The binder covers a patch of PurS, a subunit of phosphoribosylformylglycinamidine synthase from Candidatus Altarchaeota. The patch combines a helix and the loop leading into it with a second, largely hydrophobic loop that follows another helix.

Target sequence: MEFNVEIKVKLKKGVLNPEASTVKRALNLLGYKEVLDVKTAKIIRLSVEAENEEKARKLVGDMCKRLLVNPVIEEYEIIIS

Starting binder, a 94-residue minibinder: NLVIDENDPPAVRAIKRMHQGETAAYYGLLFLEKVKKGEDPEEVLEELSKKVEDFDKDIQEDFVDANYNFIETGDEEEFLDQVTKIYLTYVYNQ

The predicted pose of the binder on its target:
């Protein structure tokens, strides 16, 4: 069966955000001093072949742990539709 | 897993390097936070250097160089510029 999967990747609670810090500094250098805060997140969408939804979730979860998600600073949520 | 295996395909290696660069920049921000809270800069650098010891050498060197420059100069803005450069070099410019 084919499953459409959305992975929402966001920072772990309380973790400093190096991307947001970098973006804010870059915006300041471009003259946008009005920027008070930057937050970022990532969405990865893919389709997978699996026997059922439970197996699809485990397969994608393994992809997150092995490659797609930075385990030091990020967490993820898998949504299958 | 941030550790790059010597047998990793080029695409896998590239993604892991992005994670390593992102993590090194995060540890740069953490270094500054800890030092501003009163922790000893050389002890913090030693601690955080162990966390990046398995990263690609260019990433490790950029991280250590930024922290040593701050220890020597105390220049926070220059340090943040160096941390920003680490992030841009390994995450955006790949």
């Amino acid at each position: 069966m084919e499953f459409n999967v959305e992975i929402k990747v966001k920072l772990k609670k309380g973790v400093l955000n190096p991307e947001a810090s970098t973006v804010k500094r870059a915006l300041n250098l471009l003259g946008y001093k009005e920027v008070l805060d930057v937050k970022t997140a990532k969405i990865i969408r893919l389709s997978v072949e699996a026997e059922n939804e439970e197996k699809a979730r485990k397969l994608v979860g393994d992809m997150c742990k092995r490659l797609l998600v930075n385990p030091v600073i990020e967490e993820y949520e898998i949504i299958i539709s | 897993n941030l550790v790059i295996d010597e047998n990793d395909p080029p695409a896998v290696r590239a993604i892991k390097r992005m994670h390593q660069g992102e993590t090194a920049a995060y540890y740069g921000l953490l270094f500054l936070e800890k030092v501003k809270k009163g922790e000893d800069p050389e002890e913090v650098l030693e601690e955080l250097s162990k966390k990046v010891e398995d990263f690609d050498k260019d990433i490790q060197e950029d991280f250590v160089d930024a922290n040593y420059n701050f220890i020597e100069t105390g220049d926070e803005e220059e340090f943040l510029d160096q941390v920003t450069k680490i992030y841009l070099t390994y995450v955006y410019n790949q």

The binder's N-terminus and helix 1 lie along target L67 to I73, with helix 1 continuing to target V15, L16 and P18. Its helix 4 faces target P18, E19, T22 and R25. Every structure and outcome here is computed, and nothing has been measured.

## Mutant 1: E33N+D81N

Given E33N+D81N, the mutant is expected to roughly equal the starting binder in binding the target. In helix 1, E33 rests against target L16, which the shorter N33 only grazes. In helix 4, the salt bridge from D81 to target R25 becomes a hydrogen bond from N81. A neutral polar partner for the arginine seems tolerable, at least in this pair. The starting binder remains the running best.

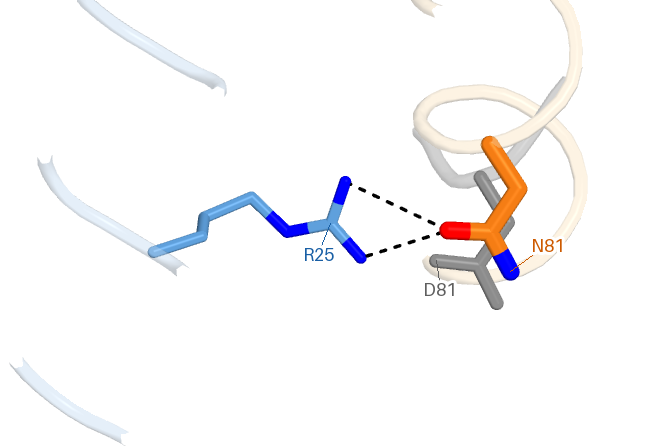
D81N beside target R25, with the old side chain gray, the new one orange and target residues blue. Throughout, dashed lines are the polar contacts of just the one model drawn; the description keeps to bonds found in a majority of the models.

## Mutant 2: E61K+T84A

After E61K+T84A, the predicted affinity for the target is higher. Position 61, in helix 3, has no stable target contact as either residue. In helix 4, A84 gives up the threonine's hydrogen bond to target R25 but still sits against target T22. Binder L29 now reaches target S21, and the backbone of binder E77 bonds to target R25. The smaller side chain may let the helices settle closer, though neither swap is tested alone. Both are carried forward.

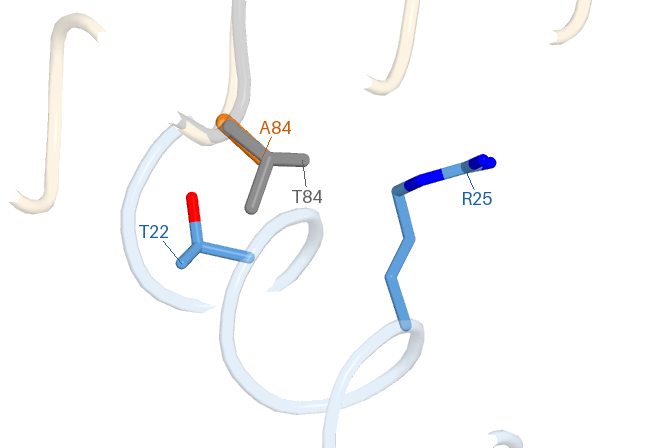
T84A with target T22 and R25.

## Mutant 3: K16I

The modelled grip of the K16I mutant neither tightens nor loosens appreciably. K16, in helix 1, only brushes target R66, and I16 brushes target R66 and L67. The position seems too peripheral for its charge or hydrophobicity to matter much, and the swap is not kept.

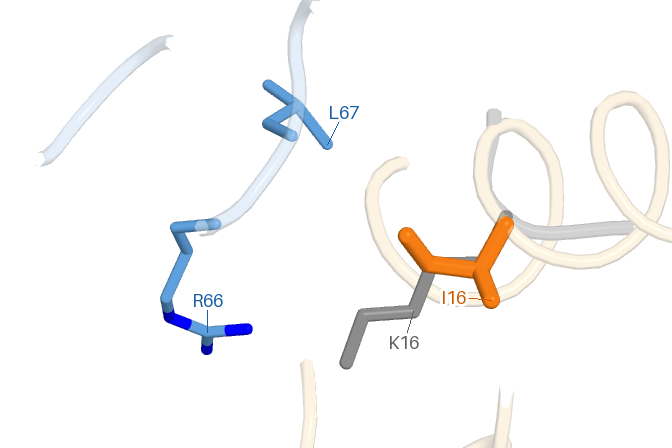
K16I near target R66 and L67.

## Mutant 4: E22R+Y92M

Given E22R+Y92M, binding is expected to fall far short of the running best. In helix 1, R22 turns a like-charge approach to target E74 into a salt bridge and still touches target I73, but loses the glutamate's hydrogen bond and packing with target N70. In helix 4, M92 loses the tyrosine's hydrogen bond and packing with target E19. Binder contacts with target S21, T22 and R25 also drop away. The new charge pair does not appear to cover these losses, and both swaps are discarded.

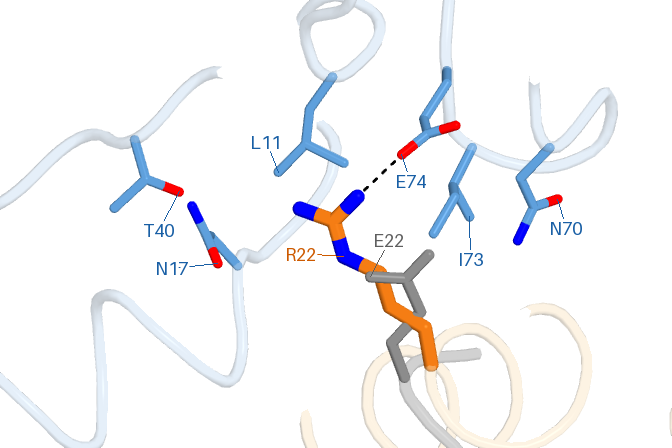
E22R among target residues including N70, I73 and E74.

## Mutant 5: T23L+Y92N

After T23L+Y92N, the computed affinity is lower. L23, in helix 1, still touches target V72 but has no hydroxyl to bond with target N70, and the short N92 leaves target E19. Binder H19 gains target V69, but binder E22 loses its own bond to target N70, while binder L2 and L29 let go of target V72 and S21, respectively. Either swap could be responsible, and neither is kept.

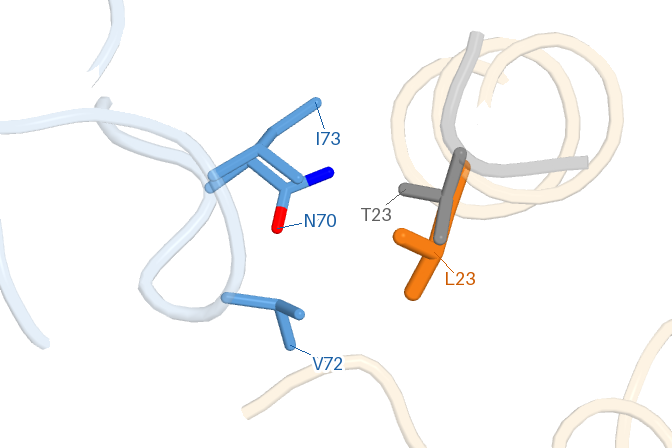
T23L with target N70, V72 and I73.

## Mutant 6: D81V

The predicted grip of the D81V mutant loosens sharply. The salt bridge to target R25 gives way to a glancing touch, and binder contacts with target L16, S21 and T22 are lost too. Since asparagine was tolerated here alongside E33N, the likely need is a hydrogen-bond acceptor for the arginine, which valine's side chain lacks. D81 stays.

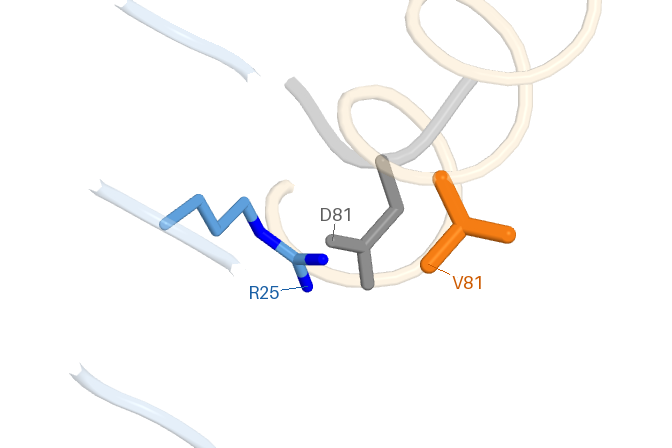
D81V beside target R25.

## Mutant 7: L80E

Given L80E, the mutant is expected to bind less well than the running best. L80, in helix 4, lies against target R25, and E80 keeps that contact while adding a salt bridge, so the contacts alone do not explain the decline. Possibly a third acid is redundant beside binder E77 and D81, and leucine suits the arginine's aliphatic stem better. L80 stays.

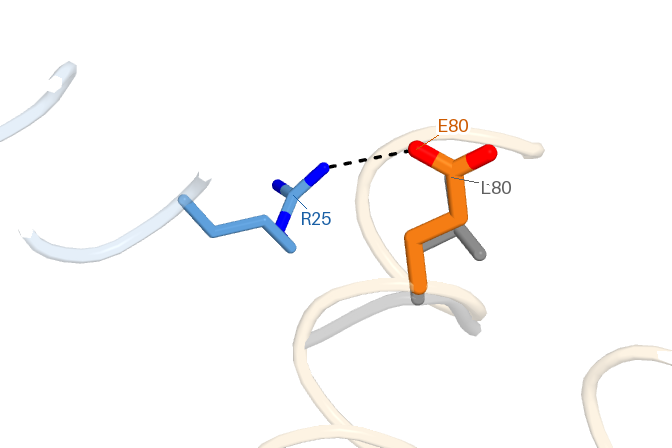
L80E beside target R25.

## Mutant 8: Y27A

After Y27A, the predicted affinity is much lower. Y27, in helix 1, only skims target V72, and A27 has no lasting target contact. Elsewhere, binder E22 loses target I73 and binder Y87 loses target T22. So faint a direct contact hardly explains the drop, and the ring may instead brace the binder's own fold. Y27 stays.

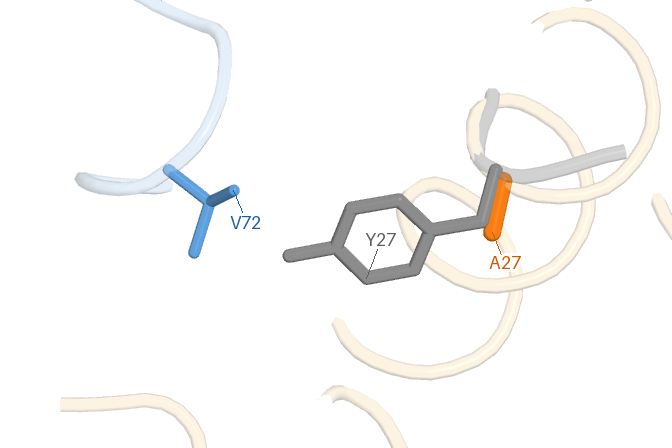
Y27A near target V72.

## Mutant 9: Y87F

The modelled grip of the Y87F mutant tightens. Both rings, in helix 4, nestle against target P18, E19 and T22, so the contacts do not show why. Tyrosine's hydroxyl makes no hydrogen bond to the target here, and removing it may spare the cost of burying a polar group. Y87F joins E61K+T84A in the running best.

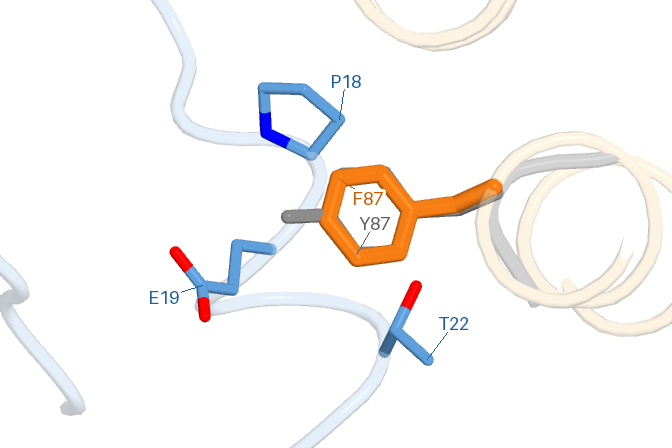
Y87F against target P18, E19 and T22.

## Mutant 10: L2V+Y92M

Given L2V+Y92M, the mutant is expected to trail the running best by a wide margin. L2, in the N-terminal loop, covers target P71 and V72, whereas the shorter V2 only grazes target N70 and P71. M92 again leaves target E19. Contact thins at both ends of the binder chain, so the cost cannot be assigned to one swap. Neither is kept.

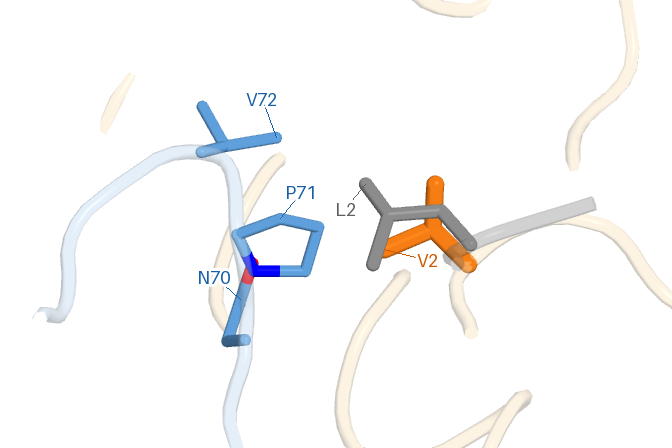
L2V with target N70, P71 and V72.

## Mutant 11: L29F+F87Y

After L29F+F87Y, the computed affinity is far lower. In helix 1, F29 holds target P18 and S21 but loses the leucine's contact with target L16, and nearby binder A25 comes off target P18. The restored Y87 keeps target P18 and E19 but misses T22. Undoing Y87F probably accounts for part of the drop, and a bulky ring at 29 may add to it. Both swaps are discarded.

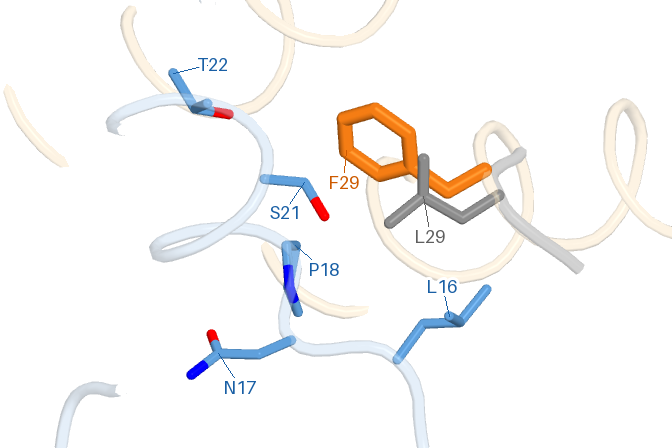
L29F among target L16, N17, P18, S21 and T22.

## Mutant 12: L2I

The predicted grip of the L2I mutant is essentially unchanged. I2 stays against target P71 while losing target V72. A leucine-sized hydrophobic group on the proline may be enough at this edge of the site. The running best keeps L2.

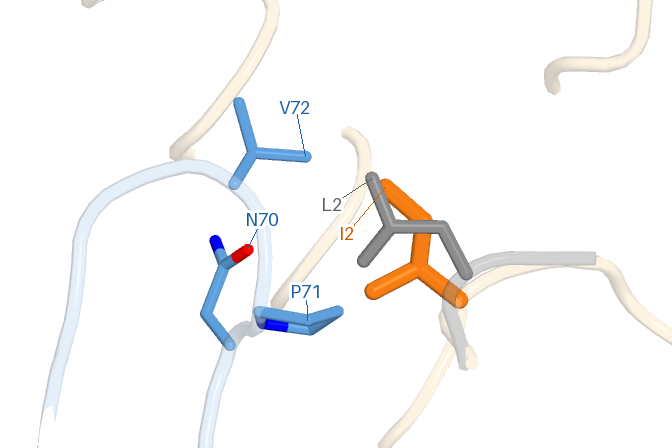
L2I with target N70, P71 and V72.

## Mutant 13: H19Q+L80W

Given H19Q+L80W, binding is expected to fall well below the running best. In helix 1, Q19 reproduces the histidine's contacts, bonding to the backbone of target L67 and, through its own backbone, to target N70. W80 leaves target R25 for S21. Binder V12 gains target L67, but binder Y26, L29 and E77 lose contacts with target P18, S21 and R25, respectively. The large indole is the likelier cause, though it is not isolated. Neither swap is kept.

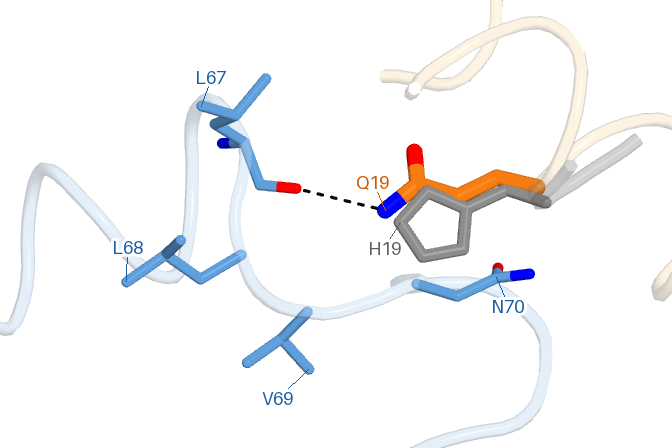
H19Q beside target L67, L68, V69 and N70.

## Mutant 14: Y26H+F87I

After Y26H+F87I, the modelled affinity drops steeply. H26, in helix 1, retains target V15, L16 and I73 and adds a hydrogen bond to the backbone of target L16, but loses target P18. I87 keeps target P18 and loses E19 and T22. Other binder contacts with target I73, S21 and R25 go as well. Smaller side chains seem to leave the surface around the proline poorly covered, and both swaps are discarded.

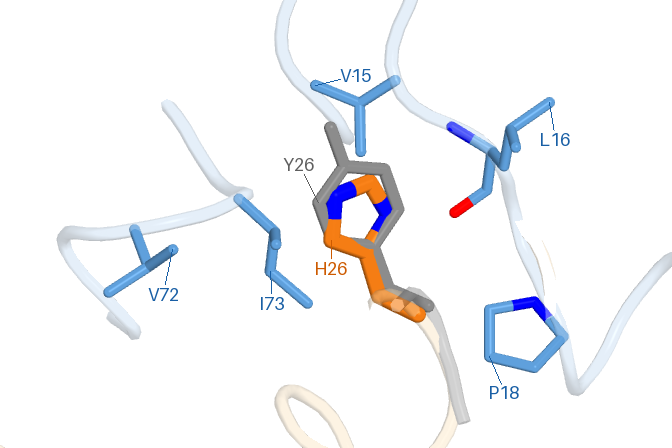
Y26H with target V15, L16, P18, V72 and I73.

## Mutant 15: L29I

The predicted grip of the L29I mutant loosens greatly. I29 still meets target L16 and P18 but no longer S21. In helix 4, binder F87 and L88 come off target T22, and binder Y92 loses its packing with target E19. Branching next to the backbone may shift how both helices sit, suggesting that shape matters here beyond hydrophobicity. L29 stays.

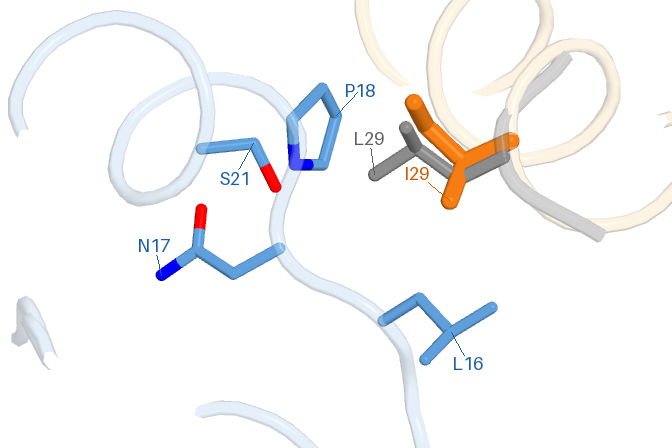
L29I with target L16, N17, P18 and S21.

## Mutant 16: V12L+E77K

Given V12L+E77K, the mutant is expected to fall far short of the running best. In helix 1, L12 makes firmer contact with target L67 than valine does, but binder H19 loses its bond to that residue's backbone. In helix 4, K77 keeps the backbone bond to target R25 but replaces a salt bridge with a like charge. Either crowding or repulsion could explain the result, and neither swap is kept.

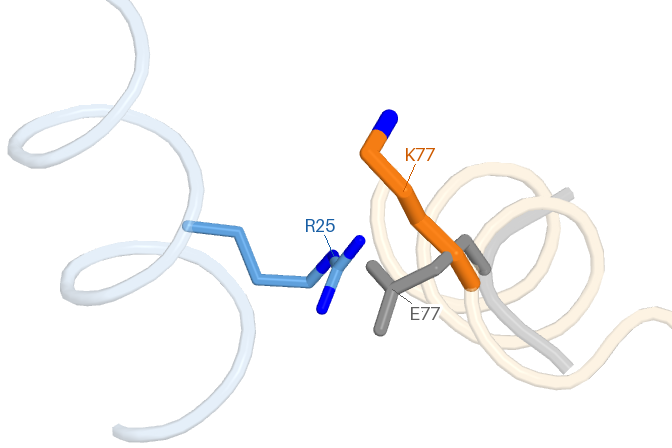
E77K beside target R25.

## The resulting binder

The best design overall is mutant 9, carrying E61K+T84A+Y87F. It is predicted to bind far better than the starting binder, with a confidently modelled interface.

Final sequence: NLVIDENDPPAVRAIKRMHQGETAAYYGLLFLEKVKKGEDPEEVLEELSKKVEDFDKDIQKDFVDANYNFIETGDEEEFLDQVAKIFLTYVYNQ

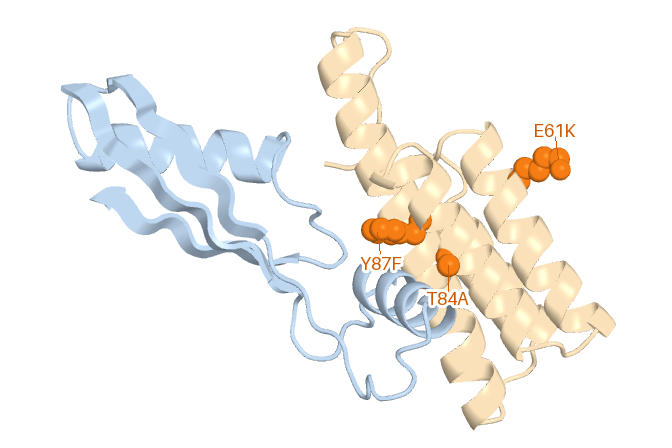
The whole final complex, with the target pale blue, the binder pale orange and side chains that differ from the start as orange spheres.

## What this target wants

Around target P18 and T22, the predictions favor closely fitted nonpolar groups on the binder: leucine at 29 and phenylalanine at 87, the clearest single-position preferences. The best design completes this surface with Y26, L88 and a small A84, which arrives together with K61. Binder Y92 caps target E19, and every mutant replacing it fares worse in prediction, though always with a second swap.

At target R25, the predictions favor an acceptor at binder position 81 and leucine at 80, with the acidic E77 retained. Along the target's L67 to I73 loop, they favor keeping the hydrogen bonds of binder H19, E22 and T23, with leucine or isoleucine at position 2 on target P71. Binder Y27 is worth keeping despite its slight contact, while position 16 looks tolerant.

The swaps to avoid on their own evidence are L29I, Y27A, D81V and L80E. Bulky rings at 29 or 80 and lysine at 77 are suspect from paired swaps. Throughout, the predictions favor preserving the fit of both helices over adding a salt bridge.